# A nanobody against a bacterial cupin domain

The starting design is a 120-residue nanobody set against a bacterial cupin domain-containing protein, mostly along the target's loops. Every structure here comes from a model, and every effect on binding is predicted from those structures rather than measured.

Target sequence: MGVIHRKLPGKYEWENTDLVTYDKPTVKGVSKRVLIGPKDGATGIAMRYFEVQPGGSSAFEHHPEIHQVYVLMGRGKVLLGTEWHQIAEGDVVYIEPDEQHQLQAAPDAPLGFICVAPKP

Starting binder: EVQLAESGGGLVEPGGSLRLSCAASGRTSRIYQMGWGRQAPGKQRELVATISSRGITGYVDSVKGRFTISRDNAKNTVYLQMNSLKPEDTAVYYCNAGLRDDDDYGDESWGQGTQVTVSS

Modelled complex:
């Protein structure tokens, strides 16, 4: 049976989702919520919400699994391969297999995005 | 566990070269990415070069064209060839392994670090 996780009004929080925060030397100001994943019976693909605090950044990384990104709120930039691109609310991003990537929030605004990816 | 052993640091004049190496041991099947980070005095640690298990490389702008990362897959060893060194490259250099689990790429391992000093 499918599920609905309702978004809380005025917040980027969803019912029945857990907040995970990252505290690593090279990942700054990042939190994650799995919006649809294994505990919902979804297999093979996960939908996650990531929020990057102003001035923060995701990992500088590349891996075989693709990412499909929808910027839900805020603004920042994304590294695709060797070039940085400005992104903002409403933009969509495809990250290719093994493409170097990193997402950074603007210095004065957060960056919140949905990321759909295959499970590793 | 994944253990990382790096070597090759030292003192060099501006314009000189050094080659760092790092051998990975332990549960190396978890490694999806290896790389080199650096931390200058008073600064945050940053990854500067990465290489995937399939040999795809990535570099930050400040080292692009001067540093080359490579790997020997059979030995789980990565190398960082650093050419045209500048005083601003002075830092402790750390080998890094990005580690995967069932759900995401949330874990990592770091080596002990090797000092690189470029005297002006």
């Amino acid at each position: 049976m499918g599920v609905i996780h309702r978004k809380l009004p005025g917040k980027y929080e969803w019912e029945n989702t857990d907040l995970v925060t990252y505290d690593k030397p090279t990942v700054k100001g990042v939190s994650k919520r799995v919006l649809i994943g294994p505990k919902d019976g979804a297999t093979g693909i996960a939908m996650r919400y990531f929020e990057v605090q102003p001035g923060g950044s995701s990992a500088f990384e590349h891996h075989p699994e693709i990412h499909q990104v929808y910027v839900l709120m805020g603004r920042g930039k994304v590294l695709l391969g060797t070039e940085w691109h400005q992104i903002a609310e409403g933009d969509v991003v495809y990250i290719e297999p093994d493409e170097q990537h990193q997402l950074q929030a603007a210095p004065d605004a957060p960056l919140g995005f949905i990321c759909v990816a295959p499970k590793p | 566990e994944v253990q990382l052993a790096e070597s090759g640091g030292g003192l060099v004049e501006p314009g000189g070269s050094l080659r760092l190496s790092c051998a990975a041991s332990g549960r190396t099947s978890r490694i999806y990415q290896m790389g080199w980070g650096r931390q200058a005095p008073g600064k945050q640690r940053e990854l500067v070069a990465t290489i995937s298990s399939r040999g795809i490389t990535g570099y930050v702008d400040s080292v692009k064209g001067r540093f080359t990362i490579s790997r020997d897959n059979a030995k789980n060893t990565v190398y960082l060839q650093m050419n045209s060194l500048k005083p601003e490259d002075t830092a402790v250099y750390y080998c890094n392994a990005g580690l995967r689990d069932d759900d995401d790429y949330g874990d990592e391992s770091w080596g002990q670090g090797t000092q690189v000093t470029v005297s002006s």

Numbering runs sequentially along each chain, with no antibody scheme. The binder's CDR1 and CDR2 loops gather around the target's Phe60 to His63, with CDR2 also reaching target Asp98 and Gln100. CDR3 forms salt bridges with target Lys32 and Lys119, while the framework rests against target Pro25 and Thr26. All substitutions are in the binder.

## CDR3 and the target's Lys24 and Glu61

What consequence does glycine 98 to arginine have for predicted binding?

Result: Essentially none, and the starting design stays. Glycine has no lasting contact, whereas arginine forms a salt bridge with target Glu61. However, binder Gln33 and Tyr105 lose hydrogen bonds to the target, which may offset the new charge pair.

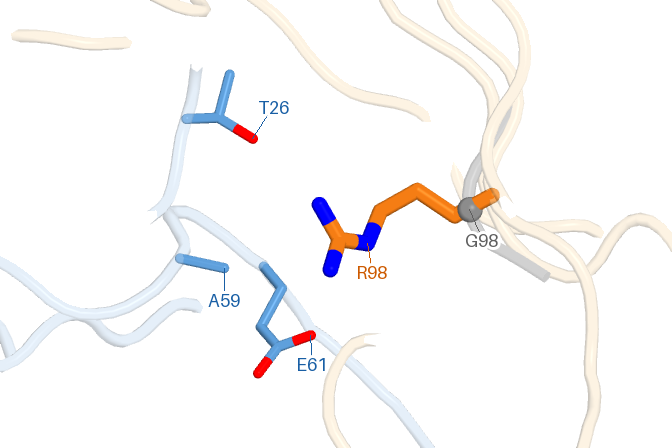
Glycine 98 to arginine near target Thr26, Ala59 and Glu61, with the old side chain gray, the new one orange and target residues blue. Here and below, any dashes link polar atoms that lie close in one sampled model; some don't hold up in repeat predictions, and the text doesn't count them.

What verdict would you give glycine 98 to arginine together with tyrosine 105 to threonine and glycine 106 to tyrosine?

Result: Favourable; predicted binding goes up, and all three are kept. Arg98 pairs with target Glu61 and hydrogen-bonds to target Thr26 and the Phe60 backbone. Thr105 gives up the tyrosine's contacts with target His63, Glu65 and Pro120. Tyr106 lies against target Lys24 and Ala59, and its backbone hydrogen-bonds to that lysine. Arginine alone made no difference, so the gain appears to need one or both of the other substitutions.

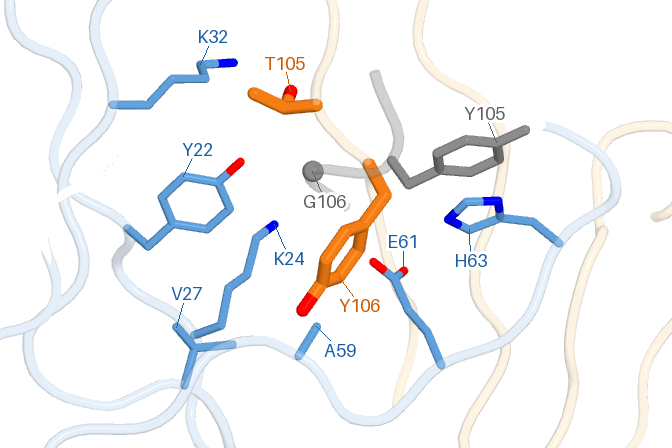
Tyrosine 105 to threonine and glycine 106 to tyrosine, with target Tyr22, Lys24, Ala59 and His63.

## CDR2, CDR3 and the target's His62, Asp98 and Lys119

Imagine the best design so far with arginine 54 to tyrosine and aspartate 107 to tryptophan. How would its affinity compare?

Result: Far lower predicted affinity, so both are dropped. Arg54 had a salt bridge with target Asp98, and Asp107 only grazed target Lys24. The model cannot place this variant reliably, so neither ring can be singled out.

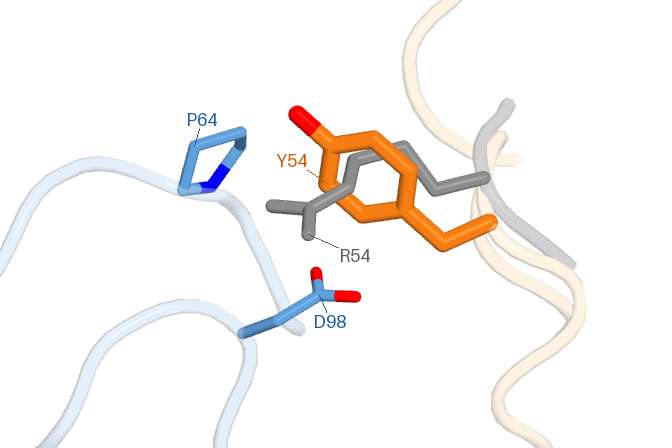
Arginine 54 to tyrosine, with target Pro64 and Asp98.

Can the isoleucine 56 to serine variant out-bind the best design so far?

Result: Yes, it is predicted to, and Ser56 is kept. Isoleucine pressed a hydrocarbon side chain against target Asp98; serine offers it a hydrogen bond. Binder Ser52 takes over the backbone hydrogen bond to target His62, although binder Arg54 loses its salt bridge. A small hydroxyl seems the better neighbour for this carboxylate.

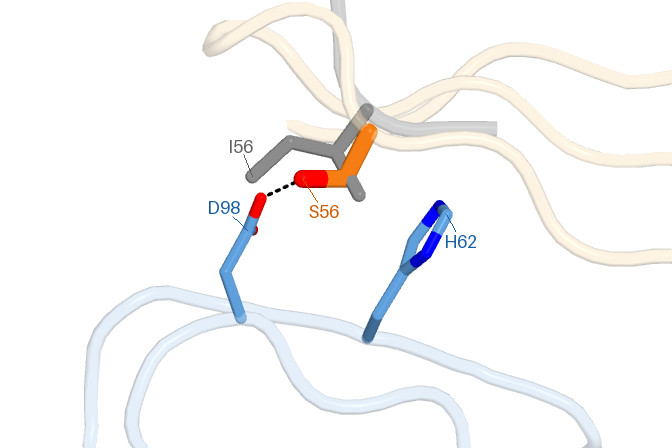
Isoleucine 56 to serine, with target His62 and Asp98.

What happens to binding with serine 52 to tyrosine, aspartate 104 to tryptophan and tyrosine 106 to serine?

Result: Predicted binding becomes much weaker, and none is kept. Ser52 hydrogen-bonded to target His62 and Asp98, Asp104 paired with target Arg48 and Lys119, and Tyr106 covered target Lys24. With all three disturbed, no dependable binding position emerges, and the blame cannot be divided.

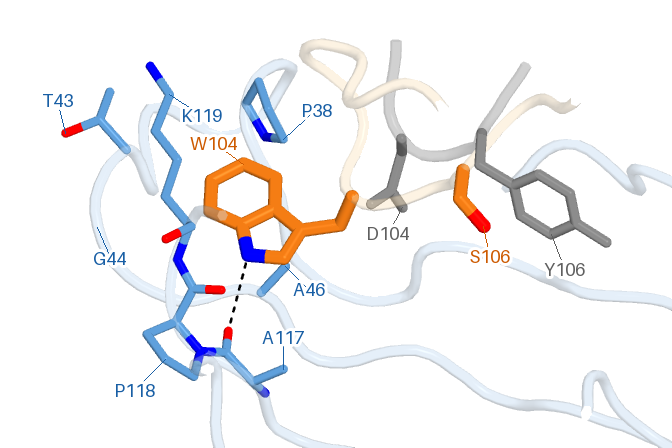
Aspartate 104 to tryptophan and tyrosine 106 to serine, with target residues including Pro38, Pro118 and Lys119.

How would you judge threonine 50 to leucine?

Result: Unfavourable; predicted binding goes down, and threonine stays. Leucine still touches target Phe60 and adds target Glu61, but it cannot make threonine's hydrogen bonds to target His62 and Gln100. Binder Ser52 also loses contacts. The hydroxyl is probably worth more here than extra hydrophobic surface.

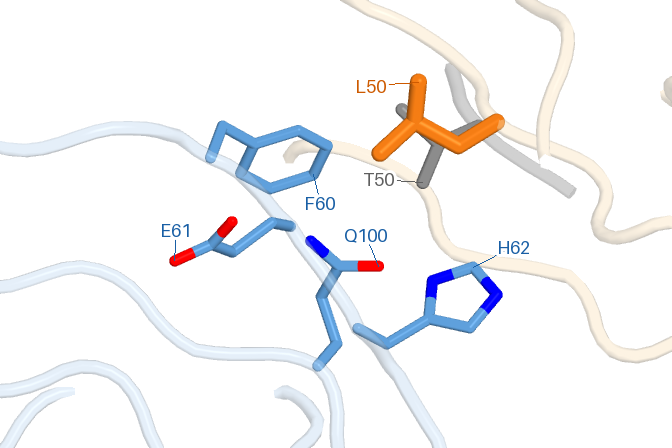
Threonine 50 to leucine, with target Phe60, Glu61, His62 and Gln100.

Suppose we make serine 56 to isoleucine and aspartate 104 to glycine. Where would affinity stand?

Result: Lower, by prediction, so neither is kept. Isoleucine restores its old contacts but forfeits the hydrogen bond to target Asp98. Glycine loses the salt bridges to target Arg48 and Lys119 and a backbone hydrogen bond to target Lys32. Serine has already beaten isoleucine, so the reversal could explain the decline without any cost from glycine.

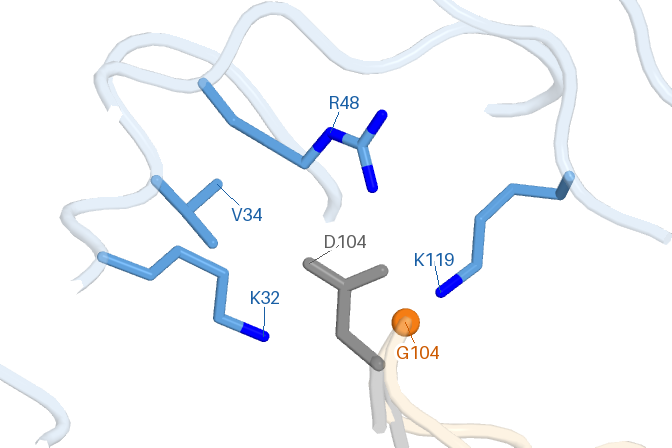
Aspartate 104 to glycine, with target Lys32, Val34, Arg48 and Lys119.

## The edges of CDR1 and CDR3

Can a variant with arginine 30 to glycine and aspartate 102 to threonine out-bind the best design so far?

Result: Yes, the model says it can, and both are kept. Neither position holds a steady contact before or after. Binder Tyr106 newly touches target Tyr22, which might reflect a shift in the loop, but direct contacts at the substituted positions do not explain the gain.

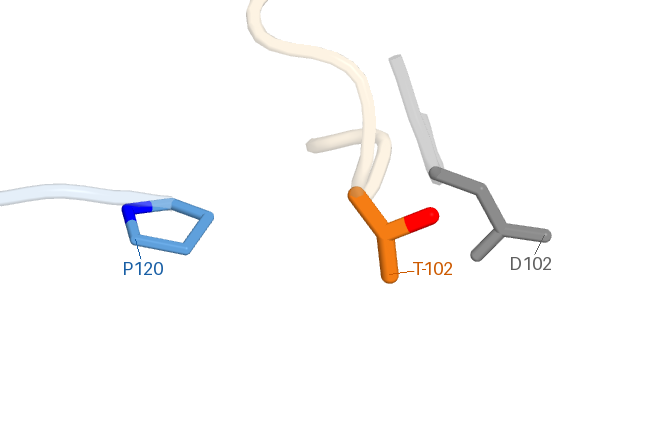
Aspartate 102 to threonine, with target Pro120.

## Around the target's Phe60 and Lys24

What do threonine 50 to tyrosine and arginine 100 to glycine do to binding?

Result: Predicted binding becomes far weaker, and both are discarded. Thr50's hydrogen bonds to target His62 and Gln100 are at stake, along with Arg100's salt bridge to target Glu65. Tyrosine may be too large for threonine's place, but the modelled complex is too uncertain to show this or separate the two effects.

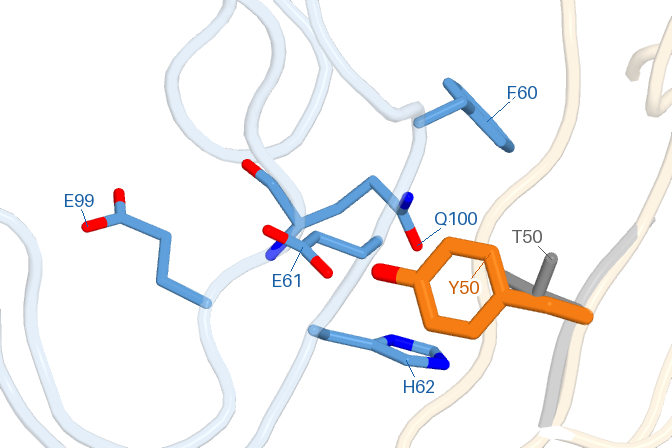
Threonine 50 to tyrosine, laid onto the earlier design's pose, with target Phe60, His62 and Gln100.

What is your verdict on glutamine 33 to leucine with tyrosine 106 to phenylalanine?

Result: Unfavourable; computed binding falls, and neither is kept. Leucine still rests against target Glu61 and His62 but lacks glutamine's hydrogen bond to the His62 backbone, and binder Ser52 loses its hydrogen bonds too. Phenylalanine stays on target Lys24, leaving target Tyr22 and gaining target Ala59. The lost polar contacts are a plausible cause, though neither substitution is isolated.

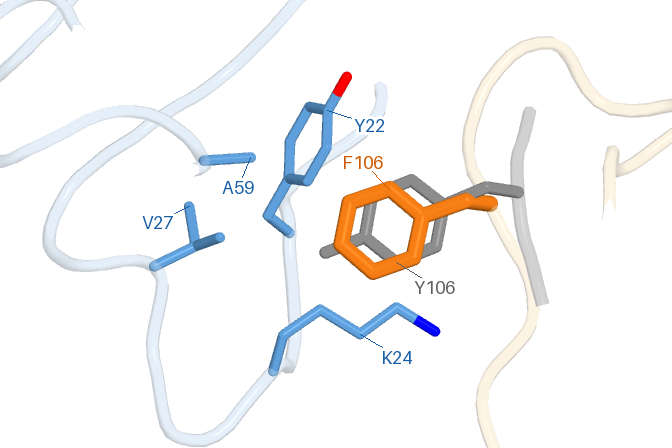
Tyrosine 106 to phenylalanine, with target Tyr22, Lys24, Val27 and Ala59.

Imagine a binder that differs from the best design so far only by glycine 58 to alanine. How would its affinity compare?

Result: Lower predicted affinity, so glycine stays. Glycine just brushes target Phe60, His62 and Gln100, while alanine's methyl group meets that glutamine directly. No lost contact explains the decline; the space may be tight, or the binder backbone may prefer glycine.

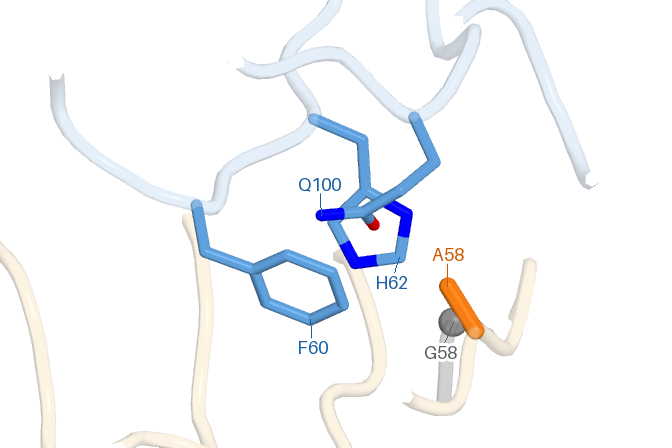
Glycine 58 to alanine, with target Phe60, His62 and Gln100.

Can the glutamate 108 to tyrosine variant out-bind the best design so far?

Result: No, it is predicted to fall short, and glutamate stays. Glutamate hardly reaches target Lys24 and Pro25, whereas tyrosine settles against target Thr26. Meanwhile binder Tyr32 loses its hydrogen bond to target Glu61, and binder Gln44 its bond to the target Pro25 backbone. The ring may win its contact by nudging others out of place.

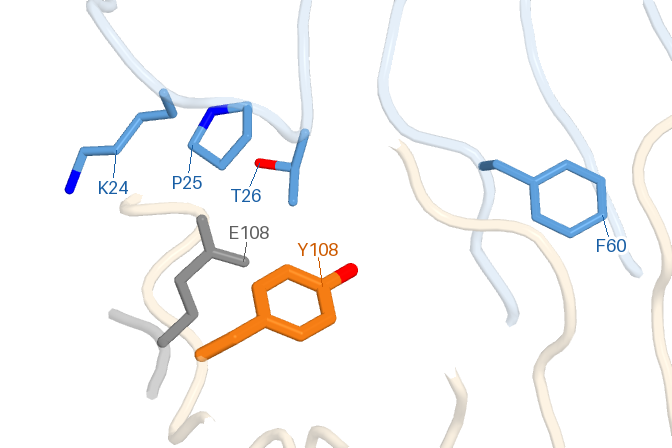
Glutamate 108 to tyrosine, with target Lys24, Pro25, Thr26 and Phe60.

## CDR1, CDR2 and the target's Pro64

What consequence do threonine 28 to isoleucine and arginine 54 to leucine have?

Result: Predicted binding becomes stronger, and both are kept. Position 28 has no lasting contact either way. Leu54 lies against target Pro64 and Asp98, just as arginine did. Arginine was no longer forming its salt bridge, so a compact hydrophobic side chain may suit the proline better, but the unchanged contacts cannot assign the credit.

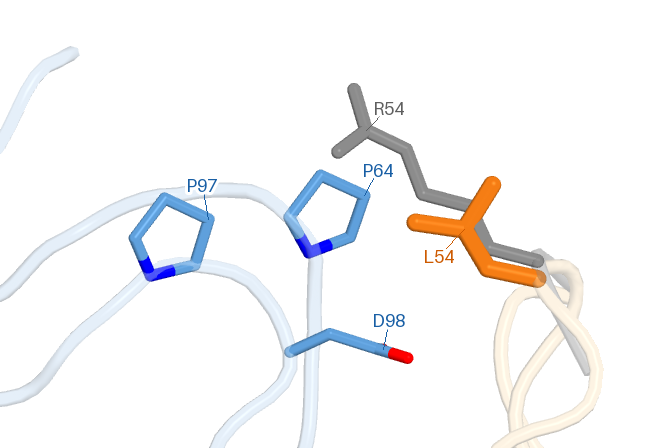
Arginine 54 to leucine, with target Pro64, Pro97 and Asp98.

## CDR3 and the target's Tyr22 and Lys32

What verdict does tyrosine 106 to glycine deserve?

Result: Strongly unfavourable; predicted binding drops sharply, and tyrosine stays. Tyr106 covers target Tyr22, Lys24 and Ala59, with a backbone hydrogen bond to the lysine. Glycine retains only a faint touch on that lysine, and binder Trp110 loses contact with target Pro25. This single substitution marks Tyr106 as an anchor, probably because its ring covers nonpolar surface, including the lysine's hydrocarbon stem.

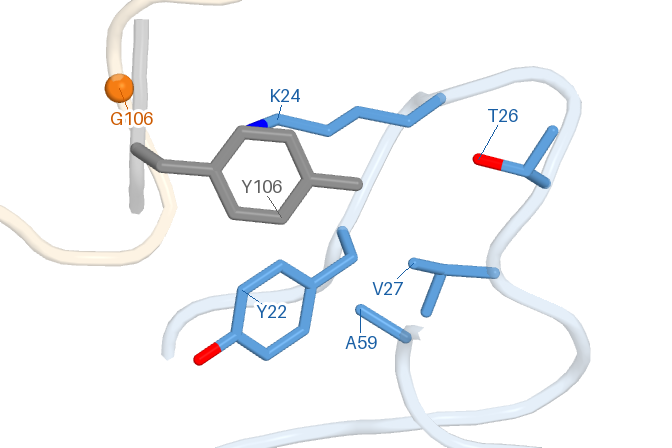
Tyrosine 106 to glycine, with target Tyr22, Lys24 and Ala59.

Picture the best design so far with only threonine 105 to valine. How would its affinity compare?

Result: Comparable predicted affinity, so threonine remains. These similarly shaped side chains both rest against target Tyr22, suggesting that the hydroxyl matters little here. Binder Asp104 gains a salt bridge to target Lys32 without evident benefit.

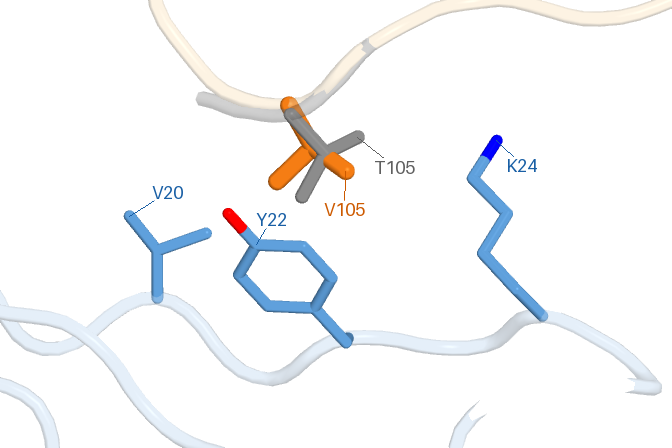
Threonine 105 to valine, with target Val20, Tyr22 and Lys24.

Can isoleucine 51 to serine, aspartate 104 to valine and glutamate 108 to tryptophan together out-bind the best design so far?

Result: No, the variant is predicted to fall far short and is dropped. Position 51 only skims target His62 in either form. Val104 loses the backbone hydrogen bond to target Lys32, Trp108 reaches target Ala59, and binder Arg98 loses its hydrogen bonds to target Thr26 and Phe60. CDR3 appears to be displaced, though no one substitution can be blamed.

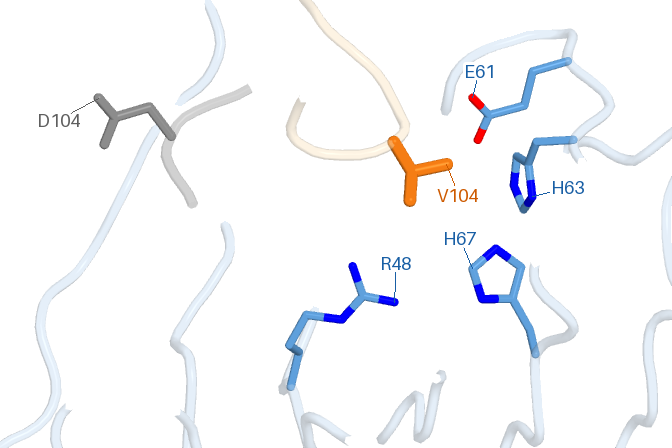
Aspartate 104 to valine, with the old binder laid onto the new pose, near target Arg48, Glu61, His63 and His67.

## CDR1, CDR2 and the target's Glu61 and His62

What effect do glutamine 33 to glutamate and threonine 57 to isoleucine have on binding?

Result: Predicted binding becomes much weaker, and neither is kept. Glu33 hydrogen-bonds to target His62 but no longer lies against target Glu61, perhaps because like charges repel. Position 57 scarcely meets the target before or after. Binder Thr50, Arg98 and Tyr106 also lose contacts, and the two substitutions cannot be judged separately.

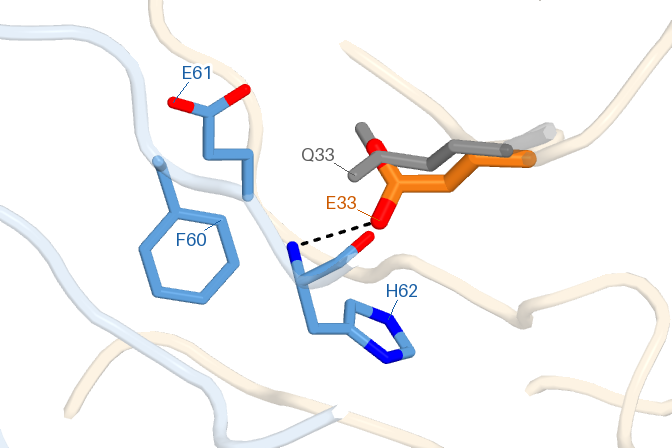
Glutamine 33 to glutamate, with target Phe60, Glu61 and His62.

## What this target wants from a binder

The best design overall carries Ile28, Gly30, Leu54, Ser56, Arg98, Thr102, Thr105 and Tyr106. It is predicted to bind far better than the start, and its interface is modelled with confidence.

Final binder: EVQLAESGGGLVEPGGSLRLSCAASGRISGIYQMGWGRQAPGKQRELVATISSLGSTGYVDSVKGRFTISRDNAKNTVYLQMNSLKPEDTAVYYCNARLRDTDDTYDESWGQGTQVTVSS

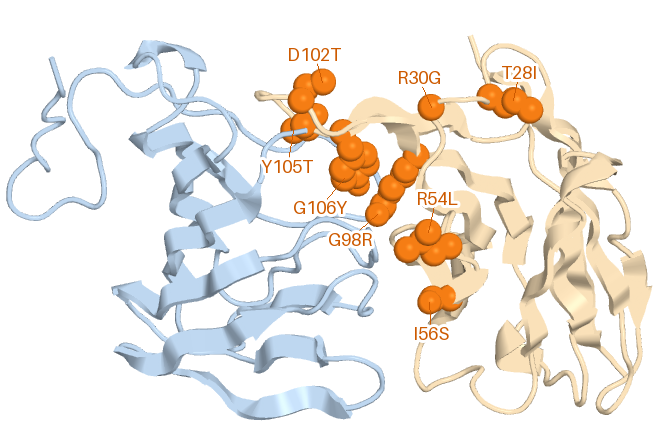
The final complex, with the target pale blue, the binder pale orange and side chains that differ from the start as orange spheres.

The predictions favour an aromatic anchor at binder position 106, across target Tyr22, Lys24 and Ala59, with threonine or valine beside it at 105. Around target His62, Asp98 and Gln100, they favour small hydroxyl side chains: Thr50 and Ser56, each tested singly, and probably Ser52, with glycine kept at 58.

With less certainty, they favour neutral, polar Gln33 beside target Glu61 and His62, Leu54 against target Pro64, and Asp104 near target Lys32. Binder Arg98 hydrogen-bonds to target Thr26 and Phe60, though it brings no gain alone.

They argue against removing the ring at 106, putting hydrophobic side chains at 50 or 56, and adding bulk at 58 or 108. On this target, a new contact is not enough to improve predicted binding, especially when existing hydrogen bonds are lost along the way.